The target is the co-chaperonin GroES: MQNLKPLGDRVVIEPSPKEKQTKSGIVIPDTAEGKPMEGKIIAIGPGRLNEKGERVPMSVKVGDIVLFKKYGPEEFESEGVKYLVAEEGDLIAVVS

The starting binder is a nanobody, numbered sequentially along its chain: EVQLVESGGGLVQAGGSLRLSCVASGITENSYTMAWYRQPPGNERDWVATIDYGTIKYADSVKGRFTVSRDNAKNTLYLQMNSLEPEDTATYYCWDRFYQIWGQGTLVTVSS

The two are predicted to dock like this:
Amino acid sequence: MQNLKPLGDRVVIEPSPKEKQTKSGIVIPDTAEGKPMEGKIIAIGPGRLNEKGERVPMSVKVGDIVLFKKYGPEEFESEGVKYLVAEEGDLIAVVS
Amino acid sequence: EVQLVESGGGLVQAGGSLRLSCVASGITENSYTMAWYRQPPGNERDWVATIDYGTIKYADSVKGRFTVSRDNAKNTLYLQMNSLEPEDTATYYCWDRFYQIWGQGTLVTVSS
Repeated sequence: MQNLKPLGDRVVIEPSPKEKQTKSGIVIPDTAEGKPMEGKIIAIGPGRLNEKGERVPMSVKVGDIVLFKKYGPEEFESEGVKYLVAEEGDLIAVVS
Repeated sequence: EVQLVESGGGLVQAGGSLRLSCVASGITENSYTMAWYRQPPGNERDWVATIDYGTIKYADSVKGRFTVSRDNAKNTLYLQMNSLEPEDTATYYCWDRFYQIWGQGTLVTVSS
């Protein structure tokens, strides 16, 4: 897998695995509309450009555990690896 | 600094077995996702297997012959390779998603 370097204010998130299952092995369904999910930031972009062409500093850093809405990030899987790429604005909170 | 070091490669006859190790050093946080790749001589690097937390996935070409395991206490990822074939000849690399790093590789040569 190639290493990802997000652009702008994007971040790459390593999602937490879902661990709860029903008796039949079915994962508990996602809530409609935005029950927060948790993941770890593994890469951050340099920040968005403002109207003056200046970088706006990112509010998160690599290693942060963040909450985000289920359907906010772009999701893809390649070679058995699941990636989530989100904009900073799709993040809800850093979990201390 | 974080480093991955593969070991266990060598020369083996077809039908034989090898166990590769990938030791992570300098880490401050455990990774959920690591993978094995291989680069045959003169070819592009191919995906072999991924461990993502509790889930392991394999490339079709190695399924049933290769087994991934992990010892978190030793920060070591393993690749058990059985029923080796000449087309398994390659330099084998481990990769860590969180640190986004590769090891230096270990050469496996399978003779017919």

Every structure and outcome here is a computed prediction, and none has been tested by experiment.

Suppose D52→F were introduced into the binder's CDR2: what would happen to binding? It would likely improve. The aspartate only grazes the target's G80, whereas phenylalanine rests against its E14 and P17. Proline offers a good surface for an aromatic ring, which may explain the gain. The binder's T33 also trades contact with the target's V81 for a hydrogen bond to E14. This candidate becomes the template, the best design so far, on which further swaps are made.

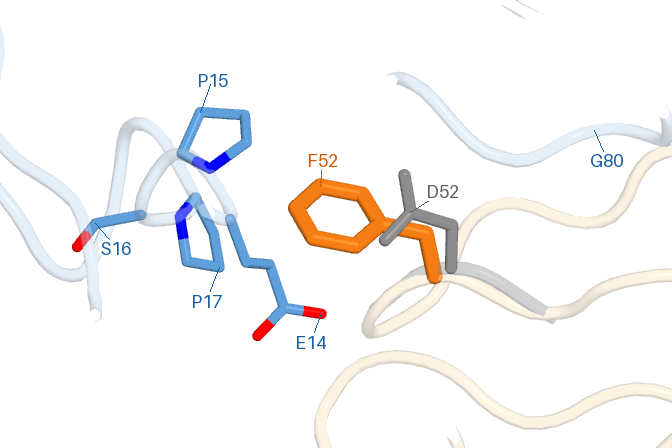
D52→F near the target's E14, P17 and G80, with the old side chain gray, the new one orange and target residues blue. Only one of the repeated predictions is pictured each time, with dashes for its possible hydrogen bonds; the text goes by what most predictions agree on, which may be fewer bonds.

How should we rate Y32→F, in CDR1: better binder, worse binder or equivalent? Worse, by prediction. Tyrosine touches the target's E14, P17 and K20, while phenylalanine keeps only E14. With charged neighbors like these, the ring may need a polar group. We keep the tyrosine.

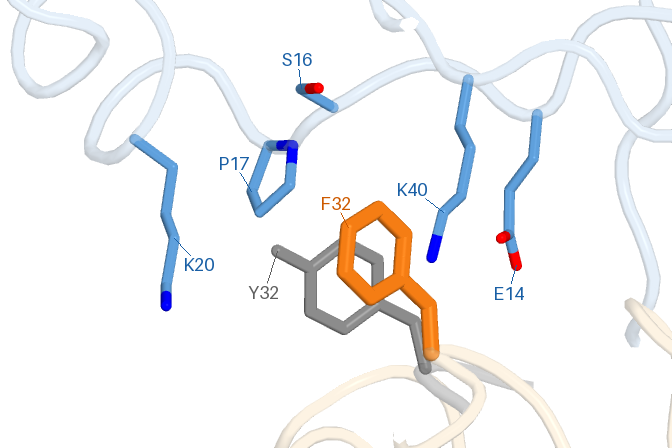
Y32→F beside the target's E14, P17 and K20.

Can you tell how binding shifts, if at all, with Y53→L? The prediction shifts sharply downward. This CDR2 tyrosine lies against the target's P17 and K20, and with leucine the binder finds no reliable placement. A shorter, wholly nonpolar side chain may be a poor match for that surface. The template stands.

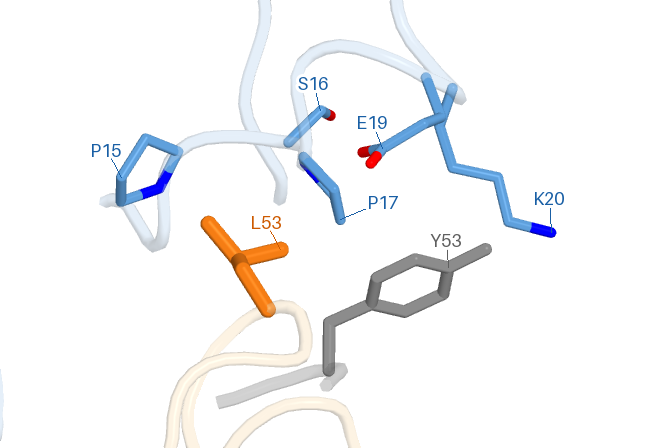
Y53→L overlaid on the template's pose, near the target's P17 and K20.

Is Y32→I harmful or helpful to the complex? Harmful, in the model. Isoleucine only brushes the target's E14 and K40, giving up the tyrosine's contacts with P17 and K20. The binder's E29 loses its salt bridge to K40, and its W95 lets go of the target's N3 and V81. New contacts, from the binder's N30 to K40 and its Y37 and W95 to the target's M1, evidently do not compensate. We set the swap aside.

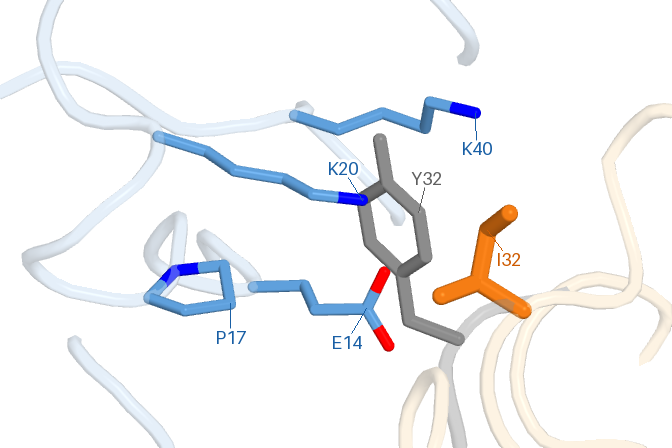
Y32→I among the target's E14, P17, K20 and K40.

What does T33→S do to binding? It severely erodes predicted binding. Threonine, in CDR1, hydrogen-bonds to the target's E14, but the serine candidate cannot be positioned with any certainty. Serine still has a hydroxyl, so the missing methyl may matter, perhaps by holding that hydroxyl in place. Threonine stays.

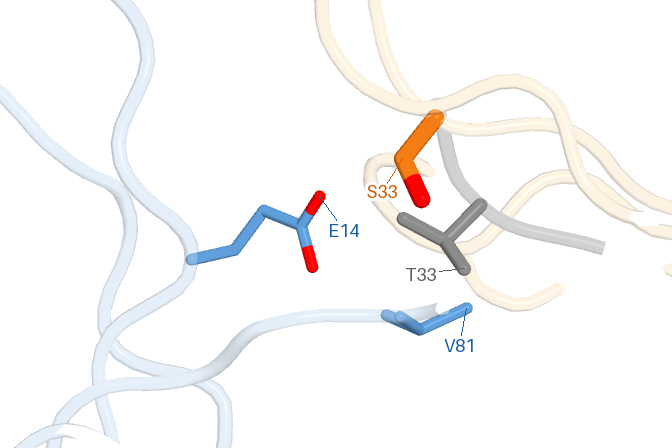
T33→S with the target's E14 and V81.

Would the binder bind better or worse after T33→Y? Far worse, the calculation suggests, and no dependable complex emerges. Tyrosine carries its hydroxyl at the end of a large ring, probably too far out to reproduce threonine's bond to the target's E14. The template is unchanged.

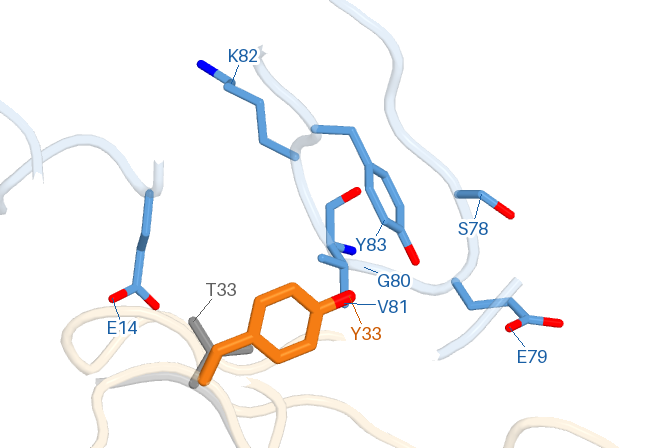
T33→Y overlaid on the template's pose, near the target's E14 and V81.

Suppose we made Y53→F: what would become of binding? It would probably weaken greatly. The ring that meets the target's P17 and K20 is preserved, yet the binder's position becomes uncertain. That points to the hydroxyl, which leucine also lacks. Y53 hydrogen-bonds to the target's E19 in the starting design but not in the template, so the present contacts do not fully explain this. We retain tyrosine.

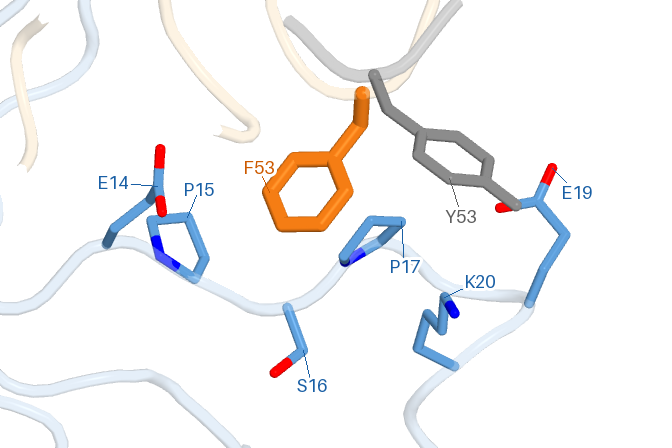
Y53→F overlaid on the template's pose, by the target's P17, E19 and K20.

What of Y32→H: better, worse or equivalent? A better binder, as modelled. Histidine keeps the contact with the target's E14 and drops those with P17 and K20. Phenylalanine does the same and fares worse, so contacts alone cannot explain the difference. A compact, polar ring may simply suit the neighboring glutamate. H32 joins F52 in the template.

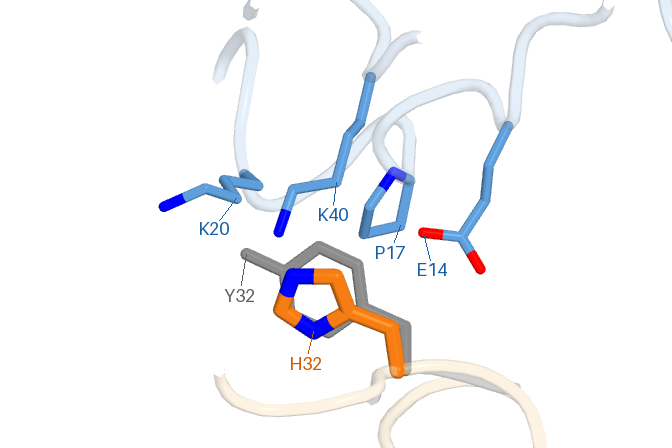
Y32→H beside the target's E14, P17 and K20.

Which way, if any, does binding shift with F52→Q? Steeply downward, according to the prediction. Glutamine abandons the target's E14 and P17 for V81 and K82, hydrogen-bonding to the K82 backbone, and the whole binder moves. Its R97 gains a salt bridge to E14, and its F98 reaches E14 and the target's S16. Meanwhile, its E29, H32 and Y37 lose interactions with the target's K40, E14 and E79, respectively. The ring at 52 seems to help fix the binder's orientation, and we keep it.

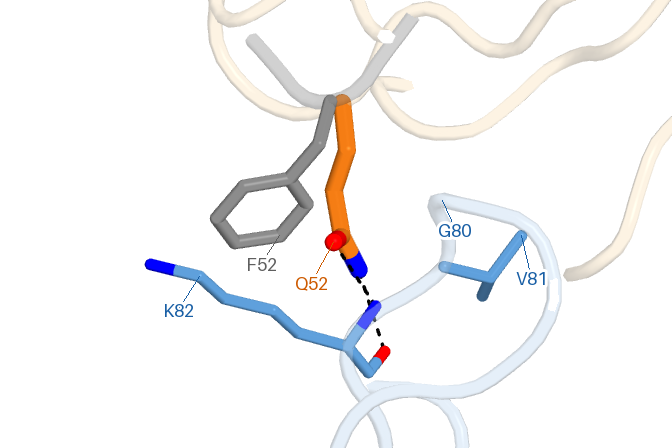
F52→Q near the target's V81 and K82, with the template overlaid on the candidate's pose.

Does F98→M, in CDR3, harm or help the complex? It is predicted to do great harm. Phenylalanine sits against the target's K40, I42, V62 and G63, while methionine leaves the binding arrangement unresolved. Both are hydrophobic, so this patch may want the shape of a flat, rigid ring. The swap is dropped.

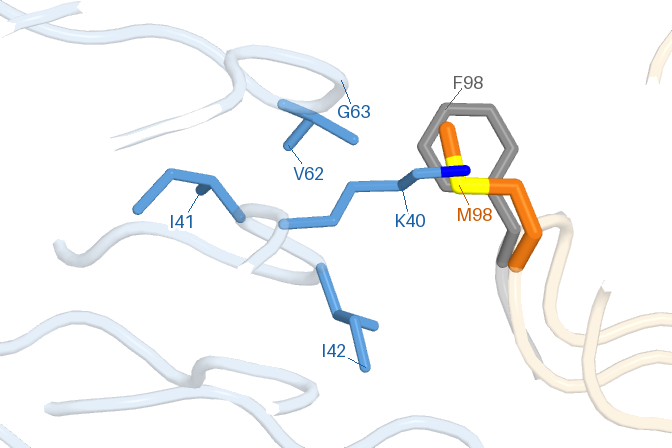
F98→M amid the target's K40, I42, V62 and G63.

Briefly, how does W95→Q change binding? Computed binding falls a long way. This CDR3 tryptophan touches the target's Q2 and V81 and hydrogen-bonds to its N3, and the glutamine candidate yields no trustworthy complex. Glutamine can donate a hydrogen bond too, so the broad ring surface is probably what is missed. Tryptophan remains.

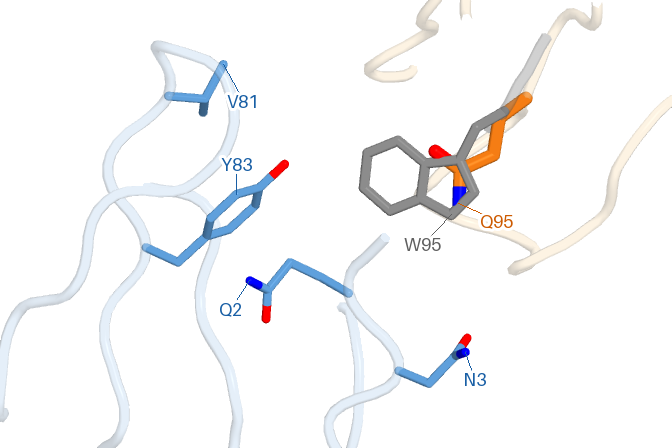
W95→Q near the target's Q2, N3 and V81.

Would binding be better or worse after R97→F? Much better, by prediction. Arginine, in CDR3, contacts the target's E14 and V81 and hydrogen-bonds to the K82 backbone. Phenylalanine gives up that bond but adds the target's L4, I42 and Y83. This largely hydrophobic pocket apparently suits a nonpolar side chain better than a charged one. The binder's T33 regains V81, its Y37 moves from the target's Q2 to M1, and its W95 also leaves Q2. F97 enters the template alongside H32 and F52.

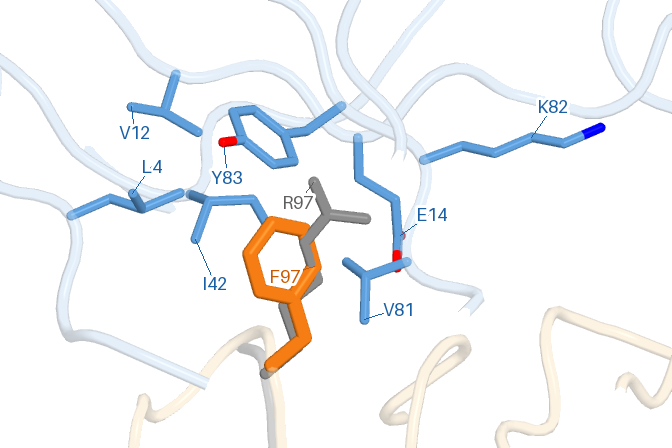
R97→F among the target's L4, E14, I42, V81, K82 and Y83.

Suppose F98→Y were introduced: what would happen? Binding would probably weaken drastically, with no convincing placement on the target. The sole addition is a hydroxyl, which may be crowded or lack a partner where phenylalanine meets the target's K40, I42, V62 and G63. Taken with methionine, this suggests a closely fitted site. We stay with phenylalanine.

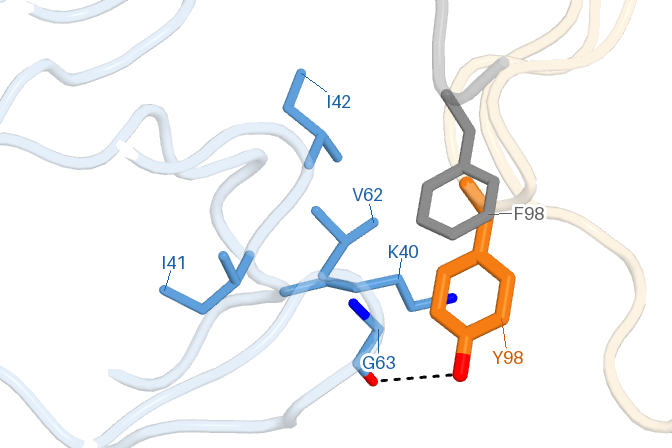
F98→Y with the target's K40, I42, V62 and G63.

How would you judge Q100→M: better, worse or equivalent? A much worse binder, in the calculation. The CDR3 glutamine leans on the target's N3 and hydrogen-bonds to the backbone of its L4. Methionine is similar in length but has no amide for that bond, which may be why the model cannot settle on a complex. Glutamine is retained.

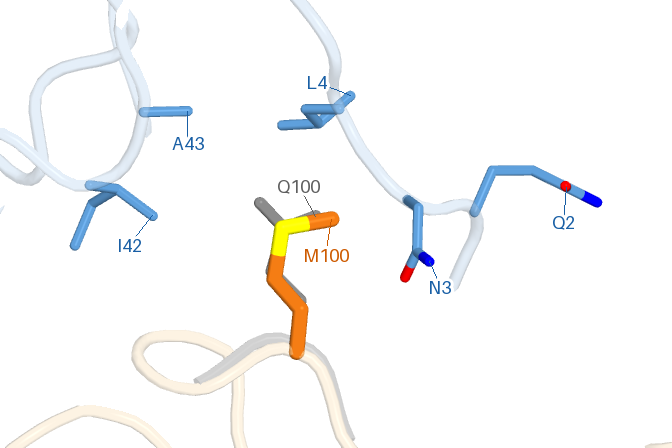
Q100→M overlaid on the template's pose, near the target's N3 and L4.

Can you say whether binding shifts with F97→L? The prediction hardly shifts. Leucine holds on to the target's E14, I42 and V81 but loses L4 and Y83, while the binder's Q100 picks up contact with L4. The pocket seems to need hydrophobic filling more than an aromatic ring. With no clear gain, the template keeps F97.

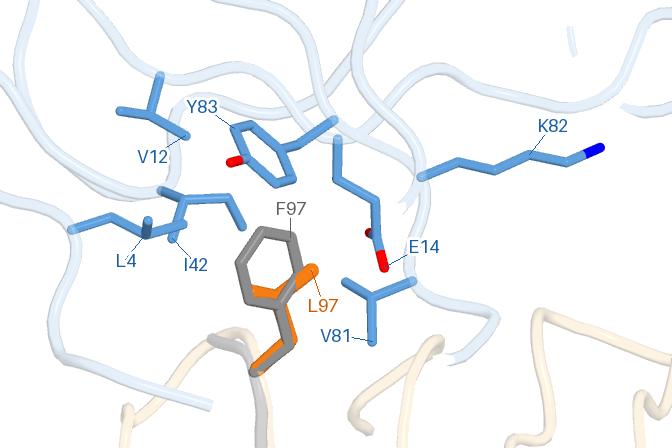
F97→L among the target's L4, E14, I42, V81 and Y83.

Is Y53→L harmful or helpful now that the template carries H32 and F97? Very harmful, the model says. As before, replacing the tyrosine that meets the target's P17 and K20 leaves the binder without a credible position. The gains elsewhere apparently cannot cover for it, so Y53 stays.

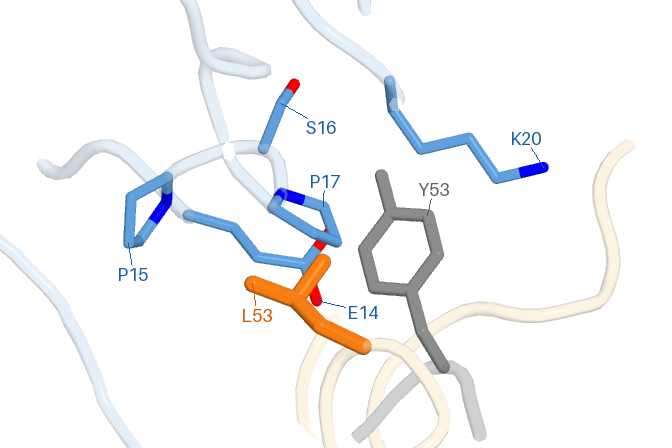
Y53→L overlaid on the current template's pose, beside the target's P17 and K20.

In short, what does F97→W do to binding? It erodes predicted binding. Tryptophan keeps all of phenylalanine's partners and adds the target's M1 and V12. However, the binder's T33 loses its backbone hydrogen bond to the target's E14, and its Q100 loses the bond to the L4 backbone. The larger ring may wedge these neighbors away, so that extra contact brings no benefit. We keep F97.

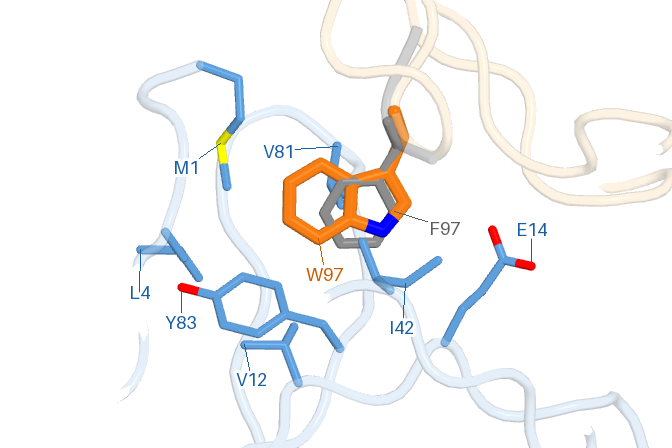
F97→W with the target's M1, L4, V12, E14, I42, V81 and Y83.

Would the binder fare better or worse after T33→W? Far worse, in the prediction, which gives no well-defined complex. Threonine now bonds to the target's E14 through both backbone and side chain, and touches its V81. Tryptophan lacks the hydroxyl and is probably too bulky. Since serine and tyrosine also fall short, threonine's exact shape seems to count, and it stays.

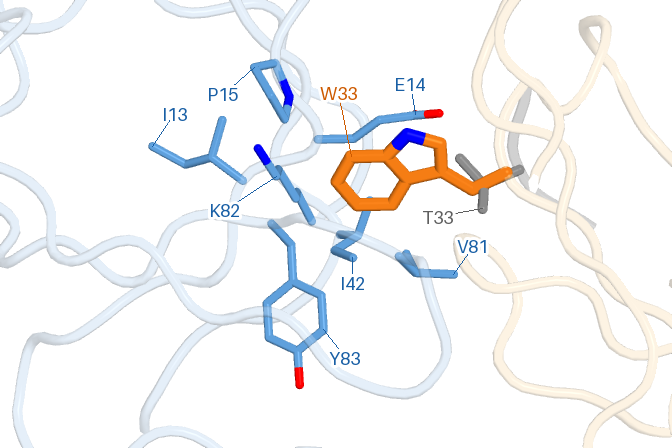
T33→W near the target's E14 and V81.

Suppose T50→K were made in CDR2: what would binding do? It would probably weaken a great deal. Threonine hydrogen-bonds to the backbone of the target's E79 and nestles against its G80 and V81, whereas lysine leaves the binder's placement in doubt. The nearby glutamates might seem inviting, but a long side chain probably cannot fit so close to this loop. The template stands.

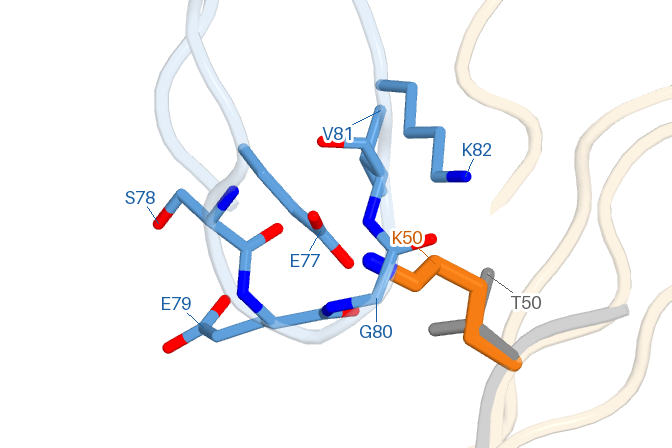
T50→K overlaid on the template's pose, by the target's E79, G80 and V81.

The best design overall carries Y32→H + D52→F + R97→F. It is predicted to bind far better than the starting nanobody, with a confidently modelled interface.

Its sequence is: EVQLVESGGGLVQAGGSLRLSCVASGITENSHTMAWYRQPPGNERDWVATIFYGTIKYADSVKGRFTVSRDNAKNTLYLQMNSLEPEDTATYYCWDFFYQIWGQGTLVTVSS

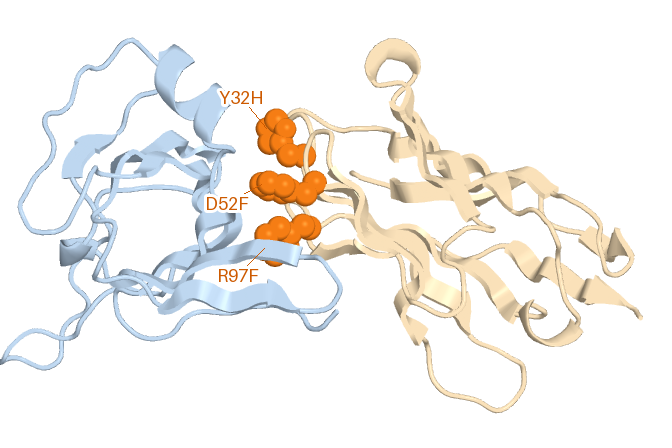
The final complex, with the target pale blue, the binder pale orange and the side chains that differ from the start shown as orange spheres.

So what does GroES want from a binder? The predictions favor a medium-sized hydrophobic residue, phenylalanine or leucine, at binder position 97, in the pocket around the target's I42 and V81. They also favor rings at specific sites on the binder: F98 over the target's K40, I42, V62 and G63, W95 against its M1 and V81, F52 against its E14 and P17, and Y53, hydroxyl included, against its P17 and K20. At position 32, beside E14, histidine does best.

Around these, the predictions favor closely fitted hydrogen bonds, from the binder's T33 to the target's E14, T50 to the E79 backbone, and Q100 to the L4 backbone. The binder's Y37 and W47 also hold the target's E79, and its E29 and K57 form salt bridges with the target's K40 and E77, though no swap tests these.

The modelled results argue against arginine or tryptophan at 97, nonpolar replacements at 32, 53 and 100, glutamine in place of the rings at 52 and 95, and long or bulky side chains at 33 and 50. Even conservative swaps call for caution, since removing a methyl at 33, removing a hydroxyl at 53 or adding one at 98 each brings a large predicted loss.